# A Nanobody Against a Stress Responsive A/B Barrel Domain

Our starting design is a 122-residue nanobody that sits against the helices and neighboring strands of its target, a bacterial stress responsive A/B barrel domain.

Target sequence: MIRHMLLVRWKPEFPEAQRQDWLDKVRALPEKIETIRSLSVGADVLDGQRSWDHGLVADFDSLDDVRAYAVHPDHLPLIAISGPNTEAMASVDFTI

Starting design: EVQLVESGGGLVQPGGSLRLSCAASGFTFSSYHMSWVRQAPGKGLEWIGRIYDVGPTVYNPSLKSLVTISRDNSKNTLYLQMNSLRAEDTATYYCARSEDLFGFFLQDLDIWGQGTTVTVSS

Backbone model:
């Protein structure tokens, strides 16, 4: 099983309402992408110097399922939103 | 030597169309994701879109109606078709490479071309 973790830092000019829309769409992905075993996403609540803006954790059966998720037709619209509007992203994908 | 070389830039009238090419060499082109990025004079970098090694594309929503990204792996070439061009589309256009499945935006582009300049003016 693979655990995918993502951290997002948005550009300052990206509006809060659109950040929330992105978050809502991510939360809906398990209903559309059957290979997602679990998914959690949320805004940072610590607001520290090392804090990012949002975090995501998702679990998949295999690395092939992670790759299929990345290019899935229901995931690509989320990439279209995050791509031009993120300041930074970081990720790790590891075996559990 | 890993290289990306853009071509096809030039002067075009408003409402016109242009196709840019990016010739890749020194790496297995078909194994990499590819992006187009532009920079208008005096502006920051703007991501145009990405084409995955396996074919799907994703576009900046503000540009989706104006652009089409394609690739020909047999020719090691990436393409950007631009239509209905406006003066605000005047920019240097770059192709760039990524191996990262998820990251990718500007920070994940490891190899860049020199750029080709497009000027939209009447």
């Amino acid at each position: 099983m693979i655990r995918h973790m993502l951290l997002v830092r948005w550009k300052p000019e990206f509006p809060e309402a659109q950040r929330q829309d992105w978050l809502d769409k991510v939360r809906a992905l398990p209903e559309k992408i059957e290979t997602i075993r679990s998914l959690s996403v949320g805004a940072d609540v610590l607001d520290g110097q090392r804090s990012w803006d949002h975090g995501l954790v998702a679990d998949f059966d295999s690395l092939d399922d992670v790759r299929a998720y990345a290019v899935h037709p229901d995931h690509l619209p989320l990439i279209a939103i995050s791509g031009p509007n993120t300041e930074a992203m970081a990720s790790v994908d590891f075996t559990i | 030597e890993v290289q990306l070389v853009e071509s096809g830039g030039g002067l075009v009238q408003p409402g016109g169309s242009l196709r840019l090419s990016c010739a890749a060499s020194g790496f297995t082109f078909s194994s990499y994701h590819m992006s187009w990025v532009r920079q208008a004079p005096g502006k920051g970098l703007e991501w145009i879109g990405r084409i995955y090694d396996v074919g799907p594309t994703v576009y900046n929503p503000s540009l989706k109606s104006l652009v089409t990204i394609s690739r020909d792996n047999s020719k090691n070439t990436l393409y950007l078709q631009m239509n209905s061009l406006r003066a605000e589309d005047t920019a240097t256009y770059y192709c760039a490479r990524s191996e990262d499945l998820f990251g990718f935006f500007l920070q994940d582009l490891d190899i860049w071309g020199q750029g080709t300049t497009v000027t939209v003016s009447s």

The structures here are modeled, so every effect on binding is a prediction rather than a measurement. Residues are numbered sequentially along each chain, not by an antibody scheme.

The binder's CDR2 loop lays Tyr52, Pro56 and Val58 across a helical patch formed by the target's Val71, Leu76, Ile79 and Ala80. Framework residues Trp47, Asn60 and Pro61 cover the target's Ala80, Gly83 and Pro84. In CDR3, Leu101 and Phe102 settle around the target's Ala70, Phe104 and Phe105 meet its Ile79, and Gln107 hydrogen-bonds to the backbone of its Met89.

Each round tests one or more swaps against the parent sequence, the best design so far.

## Round 1: Pro56 to Val

Problem: Pro56, in CDR2, rests on the target's Val71. Does swapping it for Val weaken the interaction?

Solution: No, the interaction is predicted to tighten, and Val56 joins the parent sequence. It touches both Val71 and Leu76 of the target. Meanwhile, binder Tyr52 loses the target's Leu76, and binder Leu101 gains its Val66. The benefit may owe more to relieving proline's backbone constraint than to valine's own packing.

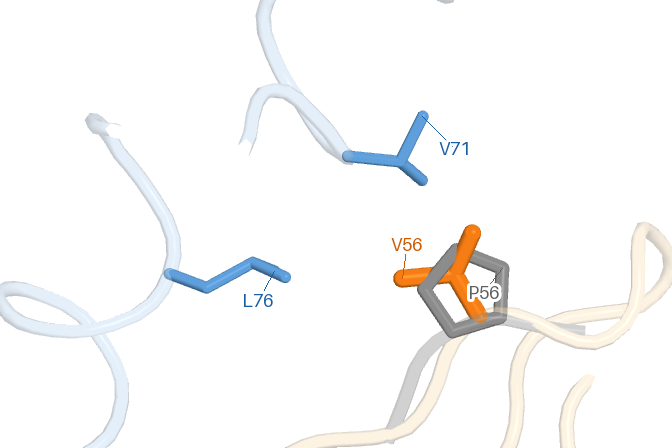
Pro56 to Val, with the old side chain in gray, the new one in orange, and target residues Val71 and Leu76 in blue. These views use one predicted model apiece and draw its polar contacts as dashes; the text follows the consensus of the predictions, so the two can differ.

## Round 2: Phe102 to Asn

Problem: Phe102, in CDR3, nestles among the target's His4, Val66, Tyr69, Ala70 and His75. Is Asn an upgrade?

Solution: No, it is a predicted downgrade, so Phe102 stays. Asn102 only grazes the target's Ser91 and Asp93. A small polar amide probably cannot fill the partly aromatic pocket that holds the ring.

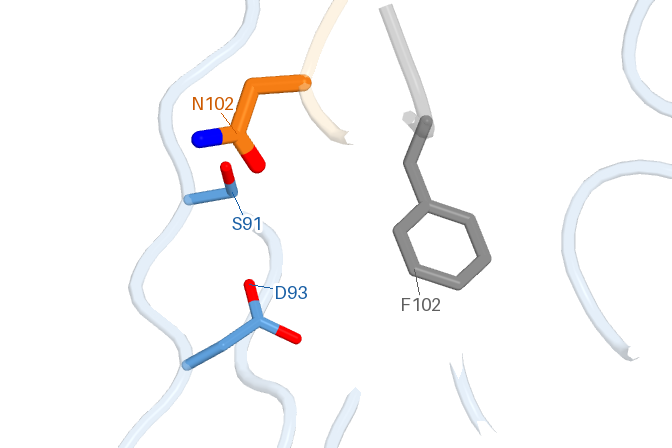
Phe102 to Asn, with the old binder laid onto the new pose, near target Ser91 and Asp93.

## Round 3: Tyr52 to Leu

Problem: Tyr52, in CDR2, leans on the target's Val71. Suppose Leu stood here. Would the nanobody become a poorer binder?

Solution: Yes, a far poorer one by prediction, and we keep Tyr52. The model finds no reliable placement for the binder, leaving no new contacts to read. Perhaps a branched side chain cannot supply the support of a flat ring.

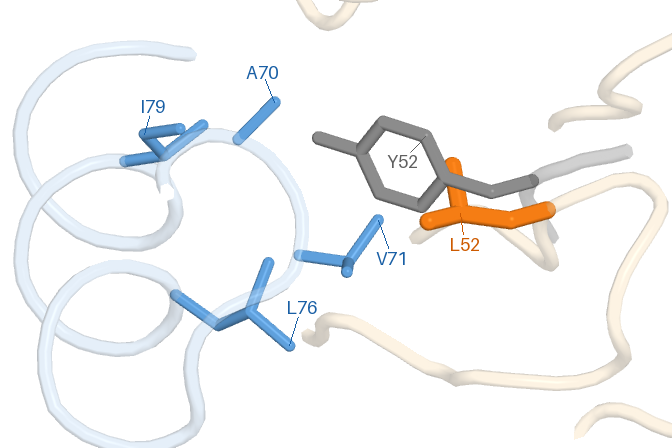
Tyr52 to Leu, with target Ala70, Val71, Leu76 and Ile79.

## Round 4: Leu101 to Gly

Problem: Leu101, in CDR3, lies along the target's Val66, Arg67 and Ala70. Does Gly weaken the interaction?

Solution: Yes, the modeled interaction weakens, and the swap is dropped. Gly101 makes only a faint contact with the target's Ile79. Losing the side chain likely uncovers the helix surface and may also loosen the loop.

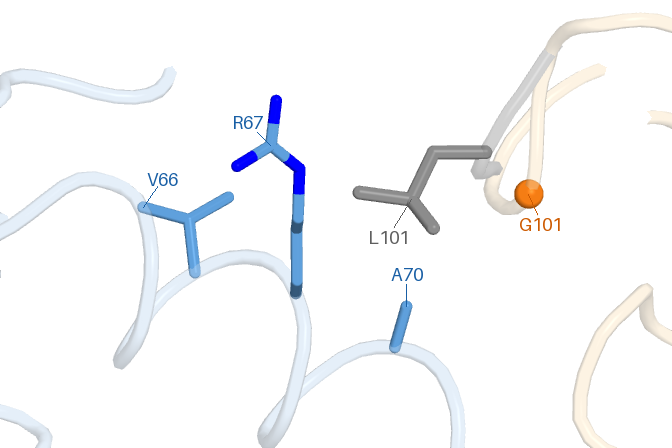
Leu101 to Gly, with target Val66, Arg67 and Ala70.

## Round 5: Gln107 to Ile

Problem: Gln107, in CDR3, sits against the target's Ala88 and Met89 and hydrogen-bonds to the latter's backbone. Is Ile an upgrade over the parent sequence?

Solution: No, the prediction is a downgrade, so Gln107 remains. Ile107 merely brushes the target's Glu87. The exposed backbone of this strand plausibly prefers a polar partner, and isoleucine's side chain cannot form hydrogen bonds.

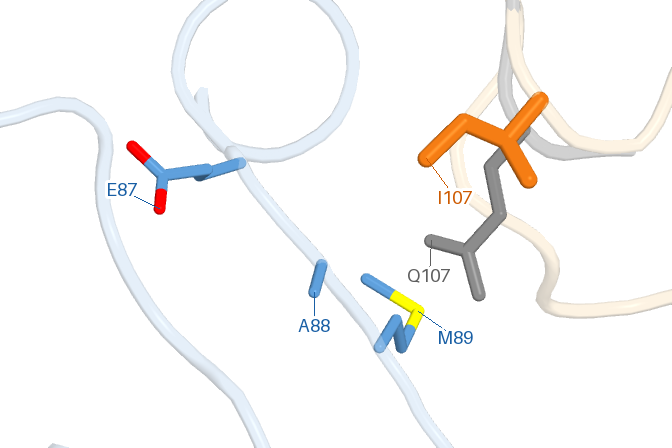
Gln107 to Ile, with target Glu87, Ala88 and Met89.

## Round 6: Phe104 to Tyr

Problem: In the current parent, CDR3's Phe104 contacts the target's Gly83, Thr86 and Met89. Suppose it were Tyr. Would we have a poorer binder?

Solution: No, it is expected to bind about as well as before, and the parent is unchanged. Tyr104 lies against the target's Ile79 and Met89. The shared ring probably does the work, with little net effect from the hydroxyl.

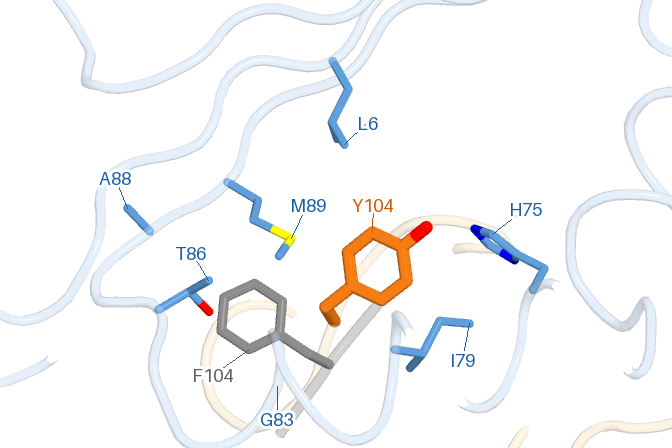
Phe104 to Tyr, with target residues including Ile79, Gly83, Thr86 and Met89.

## Round 7: Tyr52 to Phe

Problem: Binder Tyr52 still rests on the target's Val71. Does Phe, which lacks only the hydroxyl, weaken the interaction?

Solution: No, the computed interaction tightens, and Phe52 is carried forward. It touches the same Val71, so the contacts do not explain the gain. One possibility is that this greasy patch welcomes the ring but makes a hydroxyl costly to bury.

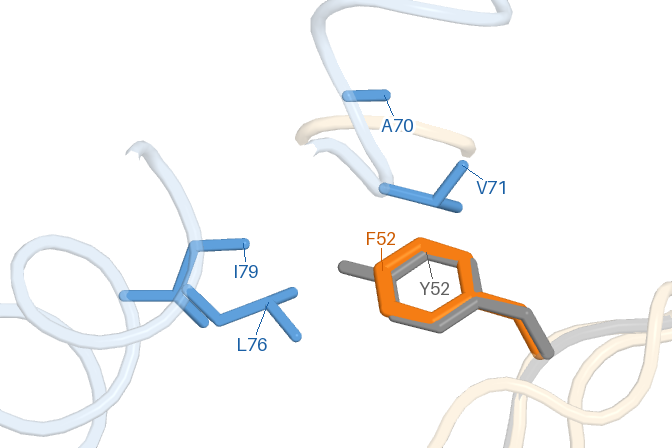
Tyr52 to Phe, with target Ala70, Val71, Leu76 and Ile79.

## Round 8: Glu99 to Pro and Phe105 to Thr

Problem: In CDR3, Glu99 has no lasting contact with the target, while Phe105 covers the target's Ile79 and Gly83. Are Pro99 and Thr105 together an upgrade?

Solution: Yes, the pair is a predicted upgrade, and both enter the parent sequence. Pro99 also lacks a lasting contact, but Thr105 meets the target's strand at Ala88 and Met89. Binder Trp47 picks up the target's Gly83, and binder Phe52 adds its Ala70 and Ile79. Proline may brace the loop while the smaller threonine lets the binder settle closer, but neither swap can be credited alone.

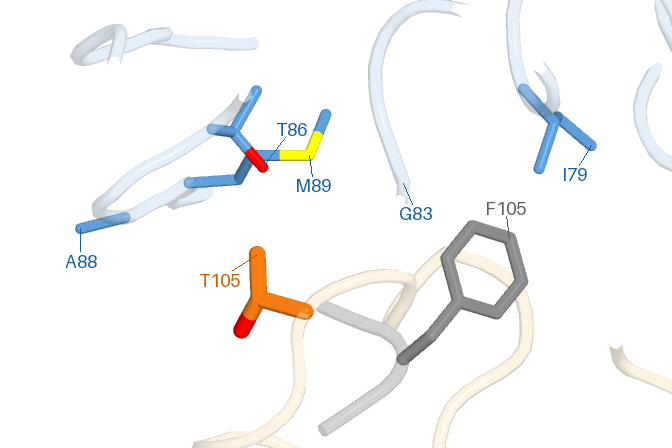
Phe105 to Thr, with target Ile79, Gly83, Thr86, Ala88 and Met89.

## Round 9: Phe52 to Asp

Problem: Binder Phe52 now spans the target's Ala70, Val71 and Ile79. Suppose Asp replaced it. Would the binder be poorer?

Solution: Yes, it is predicted to be much poorer, so Phe52 stays. No trustworthy bound arrangement emerges. Asp removes the ring and brings a charge to a nonpolar surface, both probably costly.

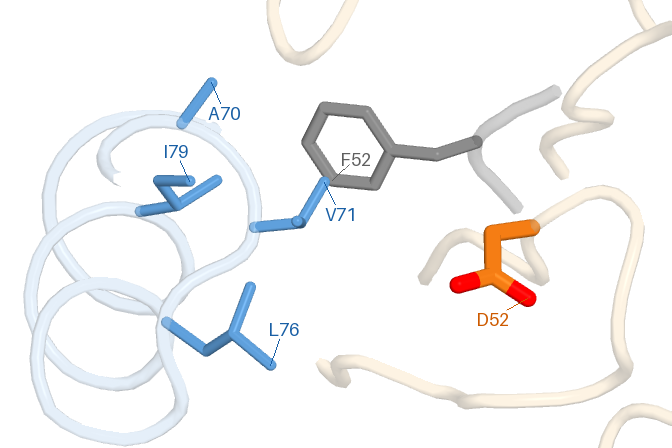
Phe52 to Asp, with target Ala70, Val71, Leu76 and Ile79.

## Round 10: Phe102 to Leu

Problem: Binder Phe102 sits among the target's His4, Val66, Tyr69 and Ala70. Does Leu weaken the interaction?

Solution: Yes, it weakens the predicted interaction and is set aside. Leu102 retains only the target's Tyr69 and Ala70. Binder Leu101 gains the target's Val66, but binder Phe104 loses its contact with Met89, and Thr105 with Ala88. Being hydrophobic seems insufficient here without the ring's reach.

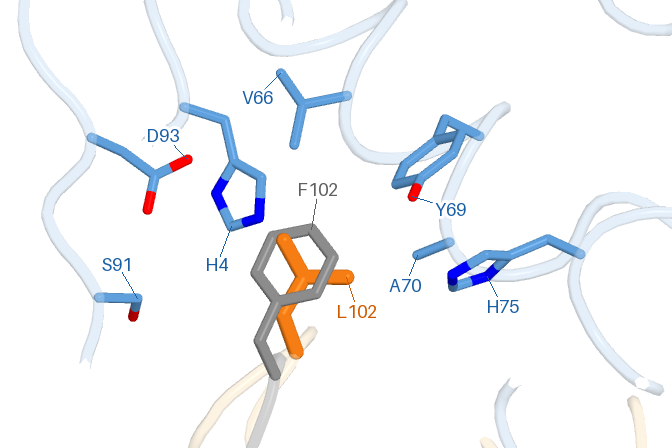
Phe102 to Leu, with target residues including His4, Val66, Tyr69 and Ala70.

## Round 11: Thr57 to Met

Problem: Thr57, in CDR2, just skims the target's Leu76. Is the longer Met an upgrade?

Solution: No, it is a sideways move in the model, and Thr57 remains. Met57 hardly reaches Leu76 either, which suggests that its extra length points away from the interface.

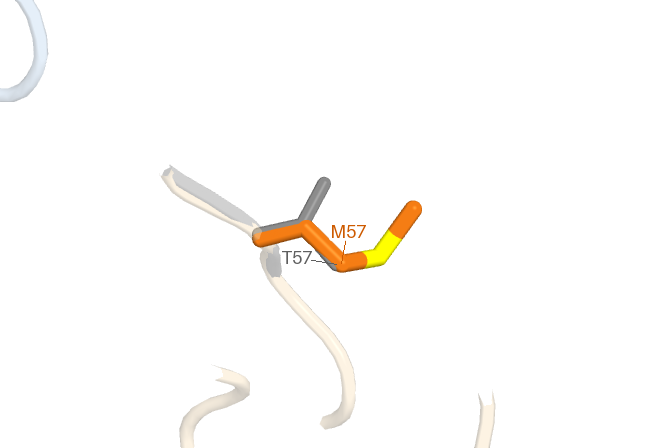
Thr57 to Met, with no target residue close enough to be drawn.

## Round 12: Phe52 to Ile

Problem: Suppose Ile replaced binder Phe52 against the target's Ala70, Val71 and Ile79. Would this be a poorer binder?

Solution: Yes, predicted binding falls sharply, and we keep Phe52. The complex is too uncertain for us to read its contacts. With Leu and Ile both faring badly, we can infer that aromatic shape matters here beyond greasiness.

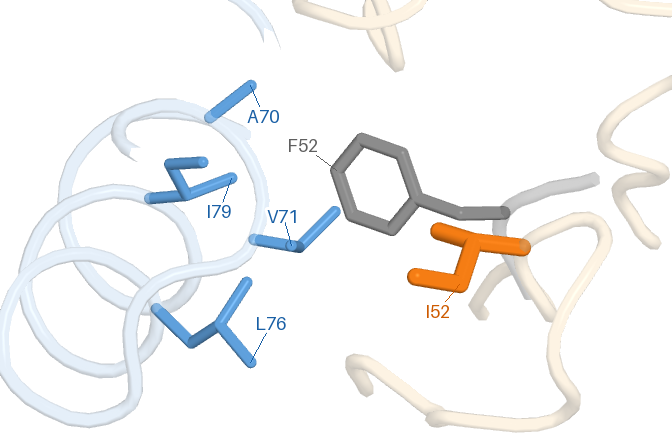
Phe52 to Ile, with target Ala70, Val71, Leu76 and Ile79.

## Round 13: Gln107 to Asn

Problem: In the present parent, binder Gln107 only grazes the target's Glu87. Does shortening it to Asn weaken the interaction?

Solution: No, the modeled interaction is essentially unaffected, and Gln107 stays. Asn107 hydrogen-bonds to the backbone of the target's Glu87. Either amide seems to suit this strand, and a new hydrogen bond may do little more than replace one with water.

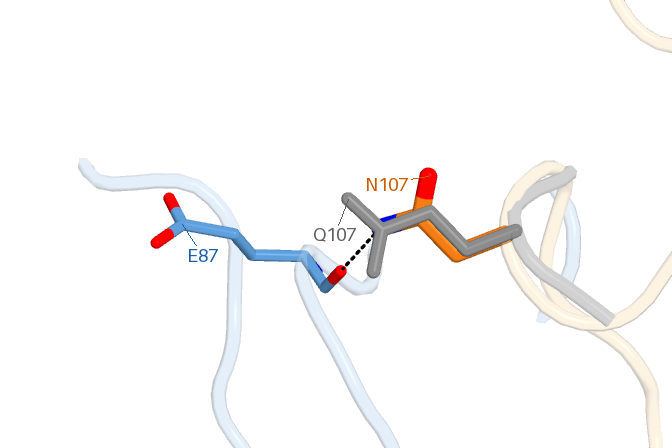
Gln107 to Asn, with target Glu87.

## Round 14: Thr57 to Lys and Leu101 to Pro

Problem: Binder Thr57 brushes the target's Leu76, and binder Leu101 presses on its Arg67 and Ala70. Are Lys57 and Pro101 together an upgrade?

Solution: No, they are a large predicted downgrade, and neither is kept. Lys57 still just brushes Leu76, and Pro101 scarcely reaches Ala70. The target's His75 trades binder Phe104 for Phe102, and its Leu76 loses binder Val58. Proline is the likelier culprit, since it removes packing and constrains the loop, but this round cannot separate the swaps.

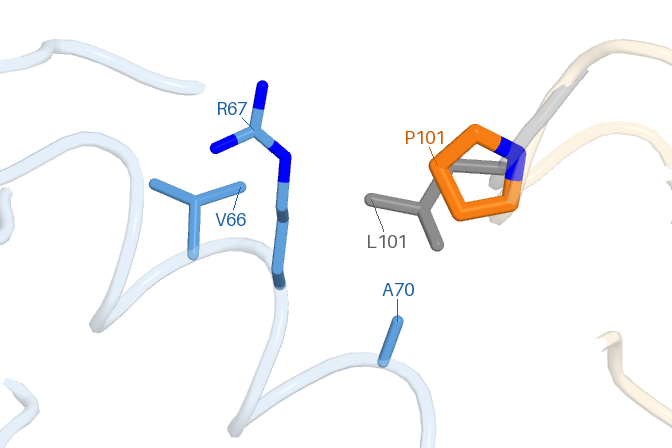
Leu101 to Pro, with target Val66, Arg67 and Ala70.

## Round 15: Leu101 to Thr

Problem: Suppose binder Leu101, lying on the target's Arg67 and Ala70, became Thr. Would the binder be poorer?

Solution: Yes, a poorer one is predicted, so Leu101 stays. Thr101 keeps only a glancing contact with Ala70. Like glycine, it is probably too short to cover that alanine and the nonpolar stem of the arginine.

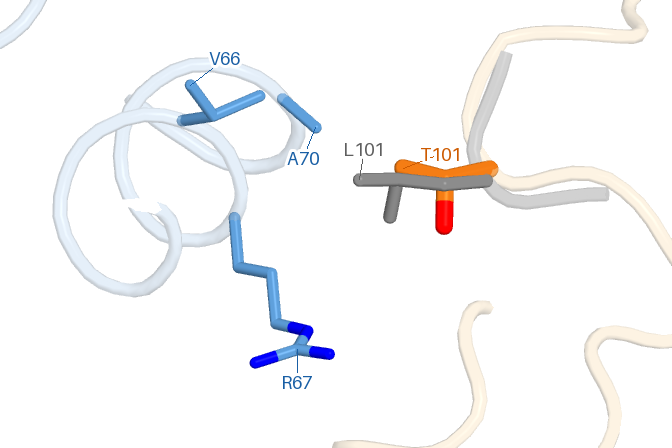
Leu101 to Thr, with target Val66, Arg67 and Ala70.

## Round 16: Tyr59 to Phe

Problem: Tyr59, in CDR2, makes marginal contact with the target's Ala80. Does Phe weaken the interaction?

Solution: No, predicted binding is essentially unchanged, and Tyr59 remains. Phe59 is just as peripheral. The swap that helps at position 52 does little here, presumably because this ring is not buried against the target.

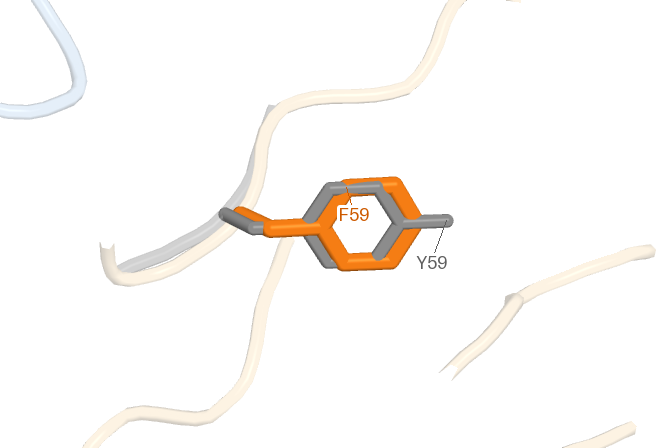
Tyr59 to Phe, with no target residue near enough to be drawn.

## Round 17: Val56 to Ala

Problem: Binder Val56 touches the target's Val71 and Leu76. Is the smaller Ala an upgrade?

Solution: No, it is a predicted sideways move, and Val56 stays. Ala56 holds on to Val71, while binder Phe52 takes over the contact with Leu76. This fits the idea that leaving proline behind matters more than valine's bulk.

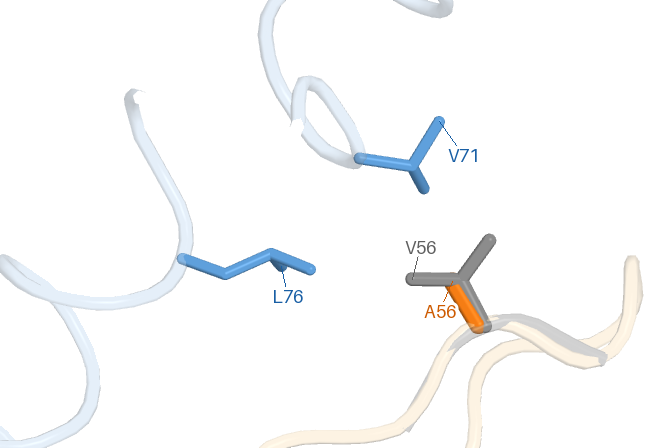
Val56 to Ala, with target Val71 and Leu76.

## What this target wants from a binder

The best design overall carries Tyr52 to Phe, Pro56 to Val, Glu99 to Pro and Phe105 to Thr. It is predicted to bind far better than the starting design, and its interface is modeled with confidence.

Final design: EVQLVESGGGLVQPGGSLRLSCAASGFTFSSYHMSWVRQAPGKGLEWIGRIFDVGVTVYNPSLKSLVTISRDNSKNTLYLQMNSLRAEDTATYYCARSPDLFGFTLQDLDIWGQGTTVTVSS

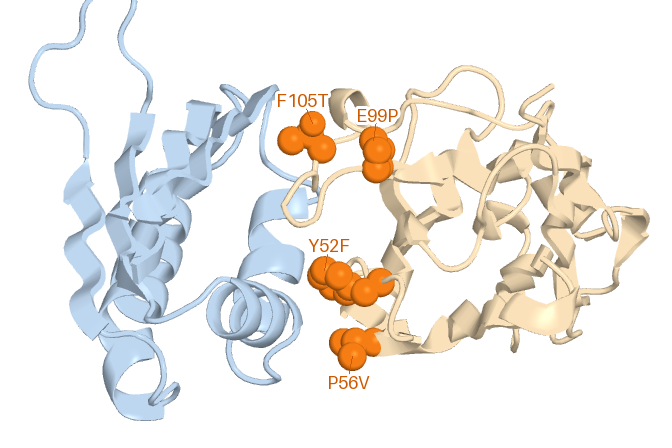
The whole final complex, with the target in pale blue, the binder in pale orange, and side chains that differ from the start as orange spheres.

The predictions favor a largely nonpolar interface built around aromatic rings at binder positions 52 and 102. Phe52 covers the target's Ala70, Val71 and Ile79 and outperforms Tyr, while Phe102 fills the pocket lined by the target's His4, Val66, Tyr69 and Ala70. Beside it, position 101 does best with a long hydrophobic side chain such as Leu.

The surrounding binder positions allow more choice: Val or Ala at 56, Phe or Tyr at 104, and an amide at 107. Pro99 and Thr105 are favored as a pair, whereas Met57 and Phe59 make little difference. Val58 and the framework's Trp47, Asn60 and Pro61 also contact the target, but their preferences are untested.

For binding, the predictions argue against losing the ring at 52 above all, and also against losing it at 102, shortening Leu101, keeping Pro at 56, or putting Ile in place of the amide at 107.